# Substitutions in a minibinder against a dinitrogenase iron-molybdenum cofactor protein

Target sequence: MRIAIPSKTAEGLFAEVEEHFGKARYFTFVDVNDVGELVAIDVEEVDFEGHAPGQIPSWIKSKGADVVLTGGMGHRAIDFFNSLGIKVITGVSGVIKDVVKNFVEGRLKEQAEPCKESKSHAHP

Starting binder, 91 residues: QRLRSRRIWVYDFENAYVLAELDEDNRLRVDVIVIESESRSRGSRRVRYEVYLIRSMRVEDEEDEEEIERIIEYAIRVAERLMREIRKRQQ

The two are predicted to dock like this:
Amino acid sequence: MRIAIPSKTAEGLFAEVEEHFGKARYFTFVDVNDVGELVAIDVEEVDFEGHAPGQIPSWIKSKGADVVLTGGMGHRAIDFFNSLGIKVITGVSGVIKDVVKNFVEGRLKEQAEPCKESKSHAHP
Amino acid sequence: QRLRSRRIWVYDFENAYVLAELDEDNRLRVDVIVIESESRSRGSRRVRYEVYLIRSMRVEDEEDEEEIERIIEYAIRVAERLMREIRKRQQ
Repeated sequence: MRIAIPSKTAEGLFAEVEEHFGKARYFTFVDVNDVGELVAIDVEEVDFEGHAPGQIPSWIKSKGADVVLTGGMGHRAIDFFNSLGIKVITGVSGVIKDVVKNFVEGRLKEQAEPCKESKSHAHP
Repeated sequence: QRLRSRRIWVYDFENAYVLAELDEDNRLRVDVIVIESESRSRGSRRVRYEVYLIRSMRVEDEEDEEEIERIIEYAIRVAERLMREIRKRQQ
């Protein structure tokens, strides 16, 4: 499985997730095997001036990504990724190593829930 | 009851690093991560890392610190060997 993550730097596992998908300067691609073990990491610098509709999602598809982990993404972009067969998980932040671990261990949900948590669901 | 915090060891080399992590569930993972290739032509940079699993095991108590150190020392030797092999391929 290949995981695509918009990244602030080219530091691979030590890079932070770029919260704004469309502003990412780097993408980190993480390959995991069937038991969720990391096997390879590709870091690519991107420079998409004047982003055309579908340019970045089509490029990510061409890289063989199965899922995108990002801080935020508009619903139209999410729909376009889904039309390409790429799952999107939003609300993701922090260091890529930790994010990938949380994902393979099943602690991240496909497409983060809208802010529906009430005061009664707040936990320390 | 004592909660074990997450512990991370990083040994950084020019073109590789050893990453060891003992997680909150007492699972140790030790990897060697090497830069396999790097391209910087014409406004685009690509870096590929290969991840070599050295060890994945459950650590049961503090006496395993010496075992962890031995595993890390072995991983350092593997990292040095792999860096030499990758440099040969780039000639």

The target surface considered here includes a largely acidic strand running from V39 to E45, with L38 just before it, and a loop spanning A10 to F14. Helical residues K63, K97, D98, K101 and E105 contribute further charges. All structures and binding effects described here are computed, and none has been tested by experiment.

Each variant is compared with the parent, the best design up to that point. The first parent is the starting binder, which has no reliably modelled position on the target.

## Y49→L

This substitution replaces an aromatic residue in the binder's fourth strand with a smaller, aliphatic one. Because the parent has no settled placement, Y49 has no assignable contacts. The variant is predicted to be a weaker binder than the parent. It also lacks a reliable placement, so contacts cannot explain the difference, and Y49 stays.

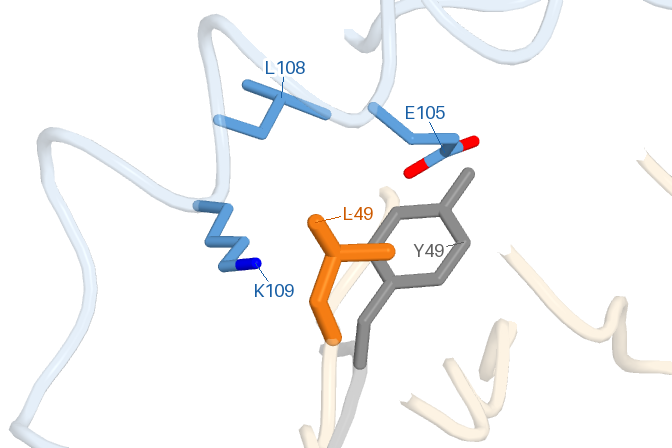
Y49→L near target E105, L108 and K109, with the two binders superposed and, as in all close-ups, the old side chain gray, the new one orange and target residues blue. Each close-up shows one of several predicted models, with close polar atoms joined by dashes; the text counts only contacts that most of the models share.

## V10→L + Y17→Q + D23→N + R46→N

These substitutions fall in binder strand 1 (V10), strand 2 (Y17 and D23) and strand 4 (R46), none with known contacts. Against the parent, the combination likely loses on binding. It removes an aromatic ring and charges of both signs, but the complex remains undefined and no single change can be blamed. The set is dropped.

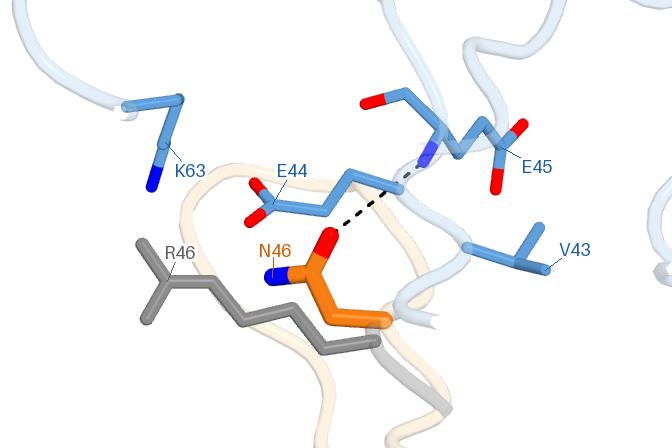
R46→N with target V43, E44, E45 and K63.

## I33→L

Binder I33, in strand 3, likewise has no assignable partner, and leucine alters its branching while keeping its size. Incorporating I33→L is expected to reduce affinity. With no dependable binding mode for either design, the cause is unresolved, and I33 is retained.

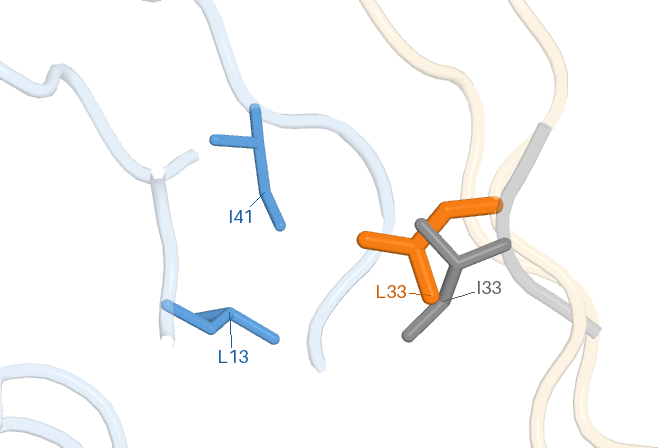
I33→L with target L13 and I41.

## L53→N

Binder L53 is a hydrophobic residue in strand 4, again without defined contacts, and asparagine is a polar replacement of similar size. In this variant, predicted recognition of the target is greatly improved over the parent, and it becomes the new parent.

The binder now has a defined placement, with strand 4 hydrogen-bonded backbone to backbone along the target's V39–E45 strand. N53 itself makes no persistent contact with the target. Its effect is therefore probably indirect, perhaps through the shape or register of strand 4.

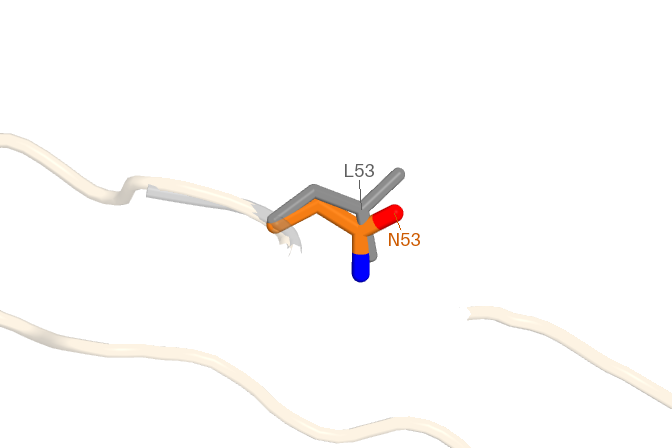
L53→N with the two binders superposed and no target residue near enough to draw.

## V51→E

Binder V51, in strand 4, packs against target L38 and V39 and shares a backbone hydrogen bond with V39. In the model, V51→E seems to hurt binding severely. The variant has no reliable placement. Glutamate probably suits this spot poorly because it brings a charge against hydrophobic side chains and favors strands less than valine does. V51 stays.

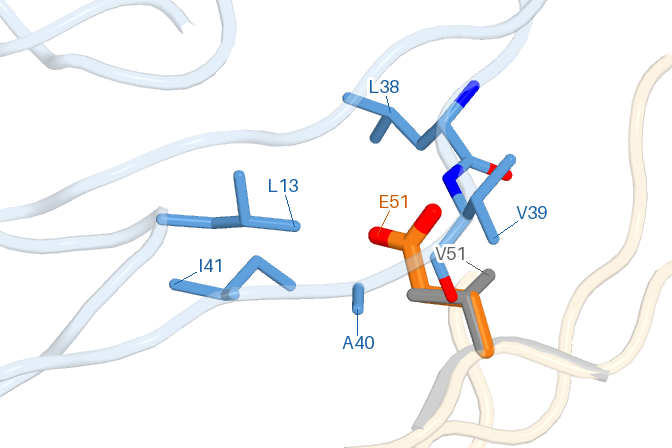
V51→E, superposed on the parent complex, with target L13, L38, V39, A40 and I41.

## R48→M

Binder R48, also in strand 4, forms salt bridges with target D31 and D42 and packs against D42, although it lies near the like-charged target R2. The R48→M variant is predicted to be a much weaker binder than the parent. Its position on the target becomes uncertain. Methionine keeps a long side chain but cannot pair with carboxylates, suggesting that those attractions outweigh any repulsion from R2. R48 is retained.

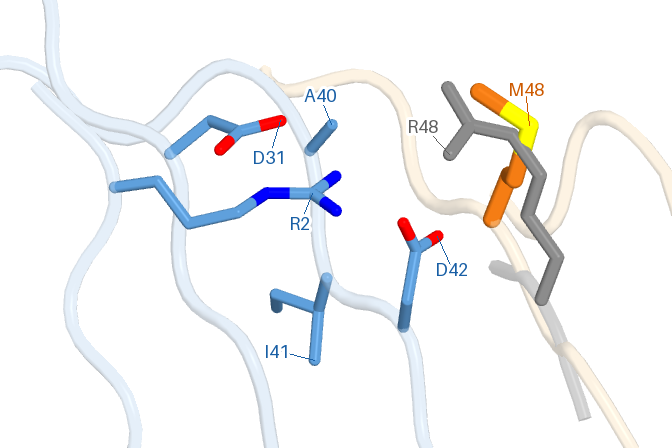
R48→M with target R2, D31, A40, I41 and D42.

## R6→L + Y11→F + R45→L + R46→F

Binder R6, in a loop, forms a salt bridge with target D98 close to K97, while binder Y11, in strand 1, has no lasting contact. In strand 4, R45 hydrogen-bonds through its backbone to target E45, and R46 packs against and forms a salt bridge with target E44, near K63.

Against the parent, this combination likely loses on binding by a wide margin. No dependable complex remains. Removing the arginines that pair with D98 and E44 is a plausible cause, though the changes are not separated here. The parent is unchanged.

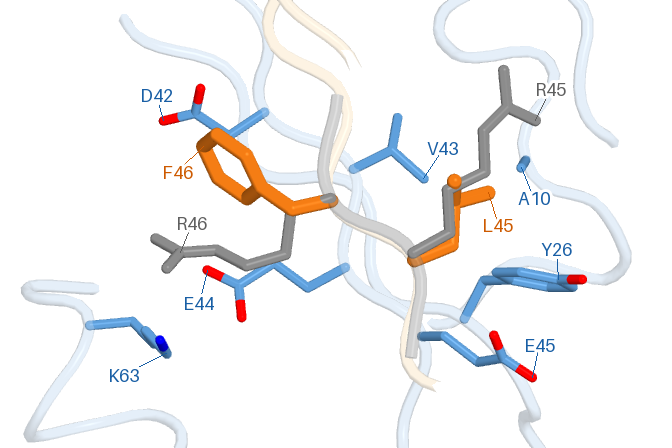
R45→L and R46→F with target A10, Y26, D42, V43, E44, E45 and K63.

## D23→F

Binder D23, in strand 2, forms a salt bridge with target K101 and sits near the like-charged target E105. Incorporating D23→F is expected to reduce affinity sharply. The variant loses its defined placement, plausibly because a bulky nonpolar ring replaces an ion pair beside a charged helix. D23 stays.

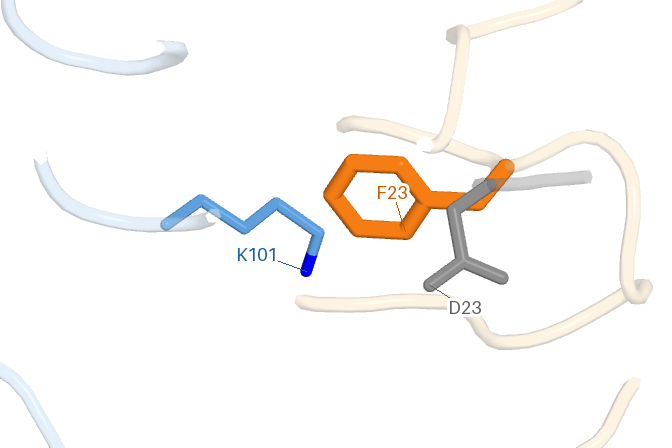
D23→F with target K101.

## R6→V

Here the binder loop residue R6, which pairs with target D98 next to K97, is changed alone. Predicted recognition of the target is poorer than in the parent. V6 makes no consistent contact, being short and uncharged. The salt bridge to D98 thus appears to be worth more than relief from the nearby positive charge, and R6 is retained.

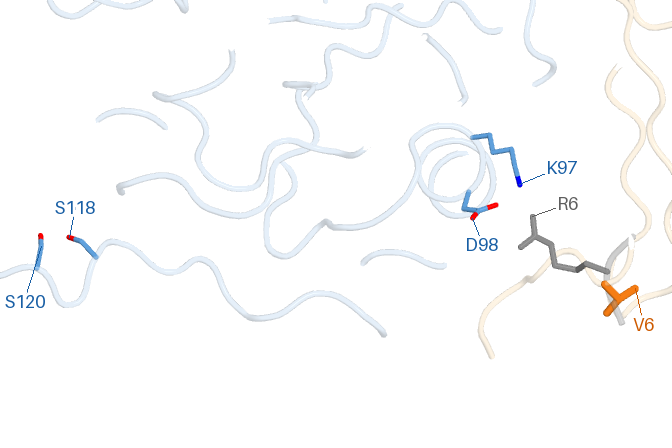
R6→V with target K97, D98, S118 and S120.

## S5→T + R6→M + Y11→F + R46→Y

Binder S5, in the loop, only grazes target S120, and Y11 has no stable partner. R6 and R46 supply the salt bridges to target D98 and E44, respectively. Taken together, these substitutions seem to hurt modelled binding.

T5, M6 and F11 make no persistent contacts. Y46 packs against target D42 and hydrogen-bonds to it, but the pairing with E44 is gone. The new contact may not make up for the lost ion pairs, although individual contributions are unknown. The set is not carried forward.

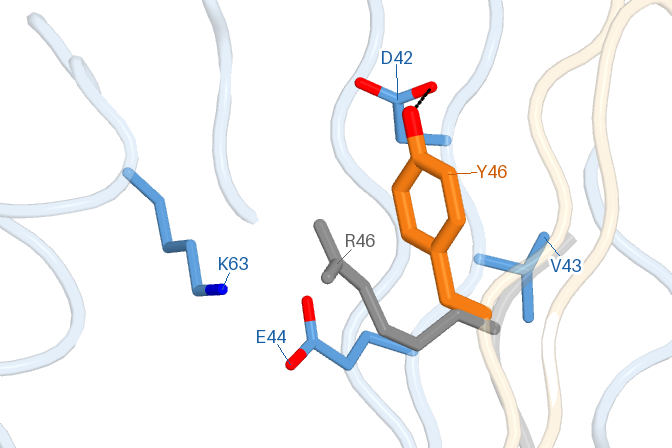
R46→Y with target D42, V43, E44 and K63.

## S44→R

Binder S44, in strand 4, makes only marginal contact with target E45. The S44→R variant is predicted to be a stronger binder than the parent, and replaces it. R44 packs against E45, which the short serine could scarcely reach. A positive charge may also suit this acidic stretch, although no salt bridge from R44 is seen.

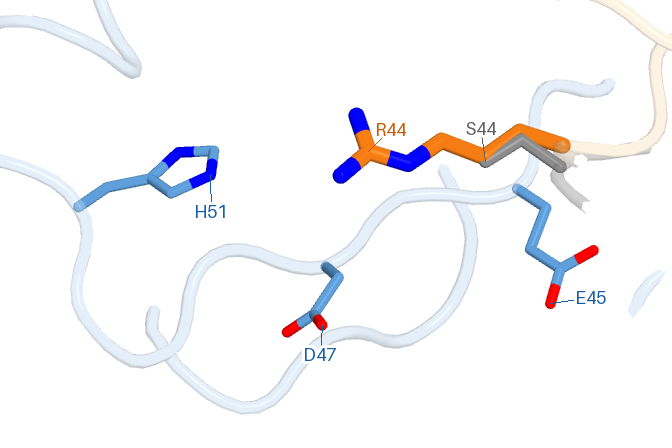
S44→R with target E45, D47 and H51.

## V30→W

Binder V30 lies in strand 3 and has no sustained contact with the target. Against the parent, V30→W likely loses heavily on binding. The variant cannot be placed reliably. Interface contacts do not account for this, but the much larger tryptophan may disturb the binder's own packing. V30 stays.

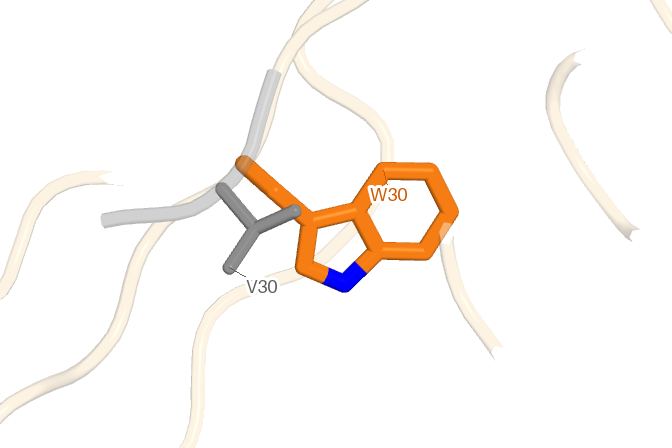
V30→W, superposed on the parent complex, with no target residue near enough to draw.

## Y49→F

In the current parent, binder Y49 packs against target I41 and shares a backbone hydrogen bond with it. Phenylalanine removes only the hydroxyl group. Incorporating Y49→F is expected to reduce affinity greatly. The defined placement disappears, which the contacts do not explain, since none is attributed to the hydroxyl. The parent keeps Y49.

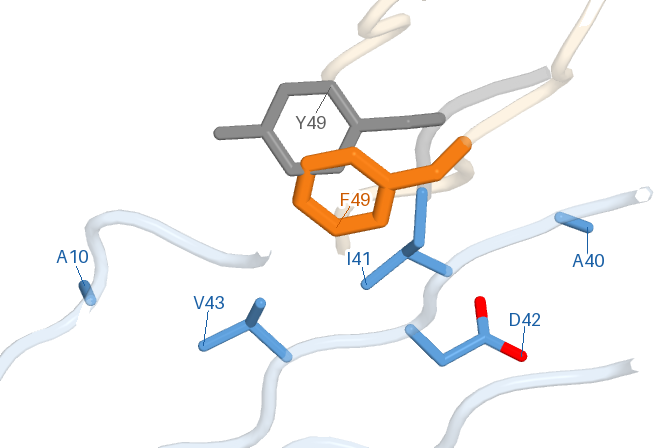
Y49→F, superposed on the parent complex, with target A10, A40, I41, D42 and V43.

## Y11→V + R45→L + V47→K + Y49→F

Binder Y11 has no regular target contact. Binder R45, V47 and Y49 form backbone hydrogen bonds with target E45, V43 and I41, respectively, and Y49 also packs against I41. In this variant, predicted recognition of the target is improved over the parent, and all four substitutions are carried forward.

L45, K47 and F49 preserve the backbone bonds, and V11 remains without a steady partner. F49 packs against target G12 as well as I41. Elsewhere, binder R40 gains a salt bridge with target E45, while binder R48 loses the one with target D31. The added contacts may contribute, but no substitution can be credited individually. Since Y49→F alone is strongly unfavorable in the model, its effect evidently depends on the accompanying changes.

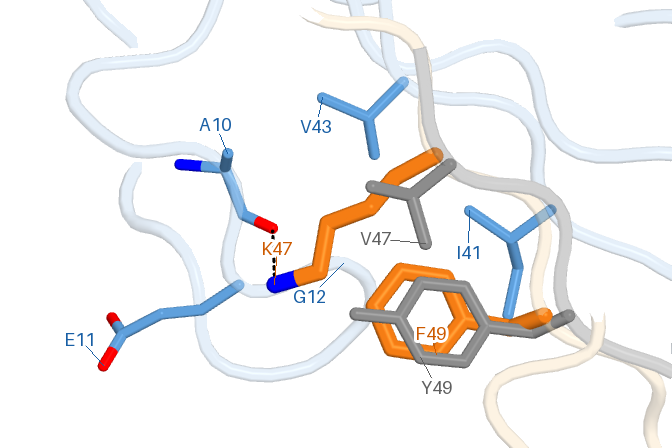
Y49→F and V47→K with target A10, E11, G12, I41 and V43.

## R6→D + L19→W + F49→D + V51→Y

Binder R6 pairs with target D98, and binder L19, in strand 2, packs against target F14 and K97. Along the paired strand, binder F49 rests on target G12 and I41, and binder V51 on target L38 and V39. This combination seems to hurt modelled binding badly.

The variant has no reliable placement. D6 would bring a negative charge toward D98, D49 would put one on a nonpolar patch, and W19 and Y51 may crowd their sites. Any of these could contribute, and none is kept.

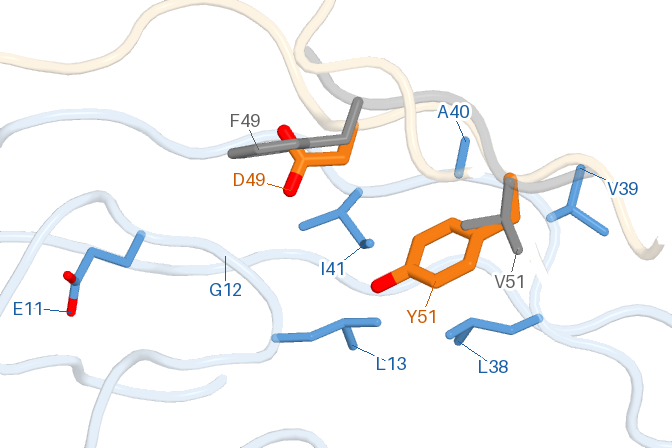
V51→Y and F49→D, superposed on the parent complex, with target E11, G12, L13, L38, V39, A40 and I41.

## E50→L

Binder E50, in strand 4, lightly brushes target V39 and A40. The E50→L variant is predicted to be a stronger binder than the parent, and takes its place. L50 touches the same residues just as lightly, so added packing does not explain the gain. Leucine may help by removing a negative charge near an acidic target strand, or by stabilizing the binder's own strand.

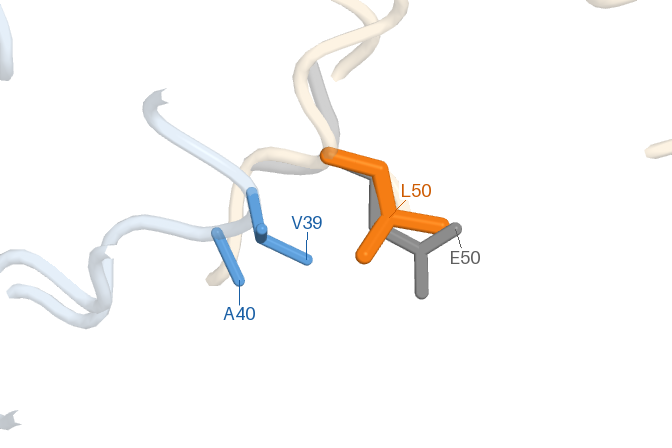
E50→L with target V39 and A40.

## K47→V

Binder K47 shares a backbone hydrogen bond with target V43, and this substitution restores the starting residue. Against the parent, K47→V likely loses on binding by a large margin. The complex is no longer well defined, and K47 stays.

Valine made the same backbone bond in earlier parents, so that contact does not explain the loss. Lysine's charge may favor the acidic surroundings, but its value probably depends on the other substitutions now present.

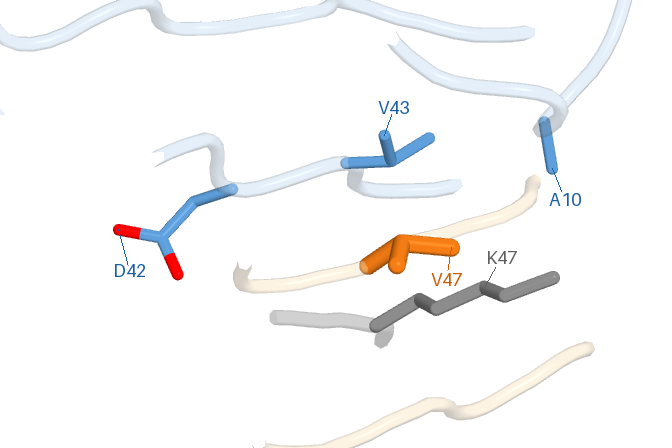
K47→V, superposed on the parent complex, with target A10, D42 and V43.

## The resulting design and what the target favors

The best design carries Y11→V + S44→R + R45→L + V47→K + Y49→F + E50→L + L53→N. It has a confidently modelled interface and is predicted to bind far better than the starting binder.

Final sequence: QRLRSRRIWVVDFENAYVLAELDEDNRLRVDVIVIESESRSRGRLRKRFLVYNIRSMRVEDEEDEEEIERIIEYAIRVAERLMREIRKRQQ

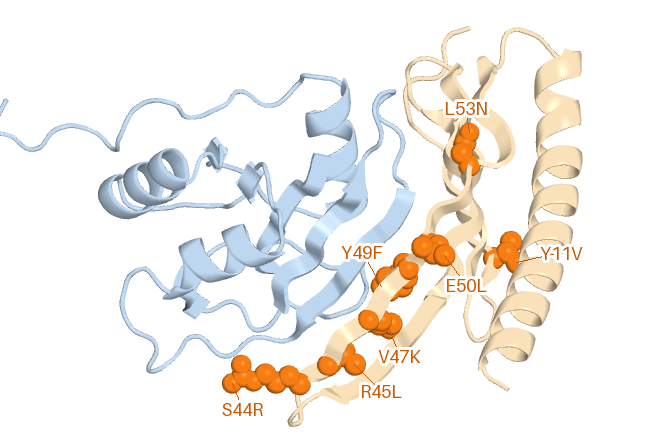
The whole final complex, with the target pale blue, the binder pale orange and side chains that differ from the start as orange spheres.

The predictions favor a binder that lays a strand alongside the target's, with binder positions 45, 47, 49 and 51 bonding to the backbone of target E45, V43, I41 and V39. Near target L38–I41, nonpolar side chains are preferred: valine at 51, leucine at 50 and, in this sequence context, phenylalanine at 49. Toward the acidic end, the models favor positive residues. Binder R48, R46 and R40 pair with target D42, E44 and E45, with R44 and K47 also preferred. Asparagine is favored over leucine at 53, despite making no steady contact.

Beside the paired strands, binder V10, Y17 and L19 pack against target F14. The target's helical charges call for complementary partners: binder R6 for D98, E21 for K97 and K101, and D23 for K101.

The predictions argue against replacing the salt-bridging residues at 6, 23 and 48 with hydrophobic ones, placing an acid at 51, or putting tryptophan at 30. They also caution against assuming that a substitution transfers between sequences, since phenylalanine at 49 and valine at 47 each fare very differently depending on the rest of the binder.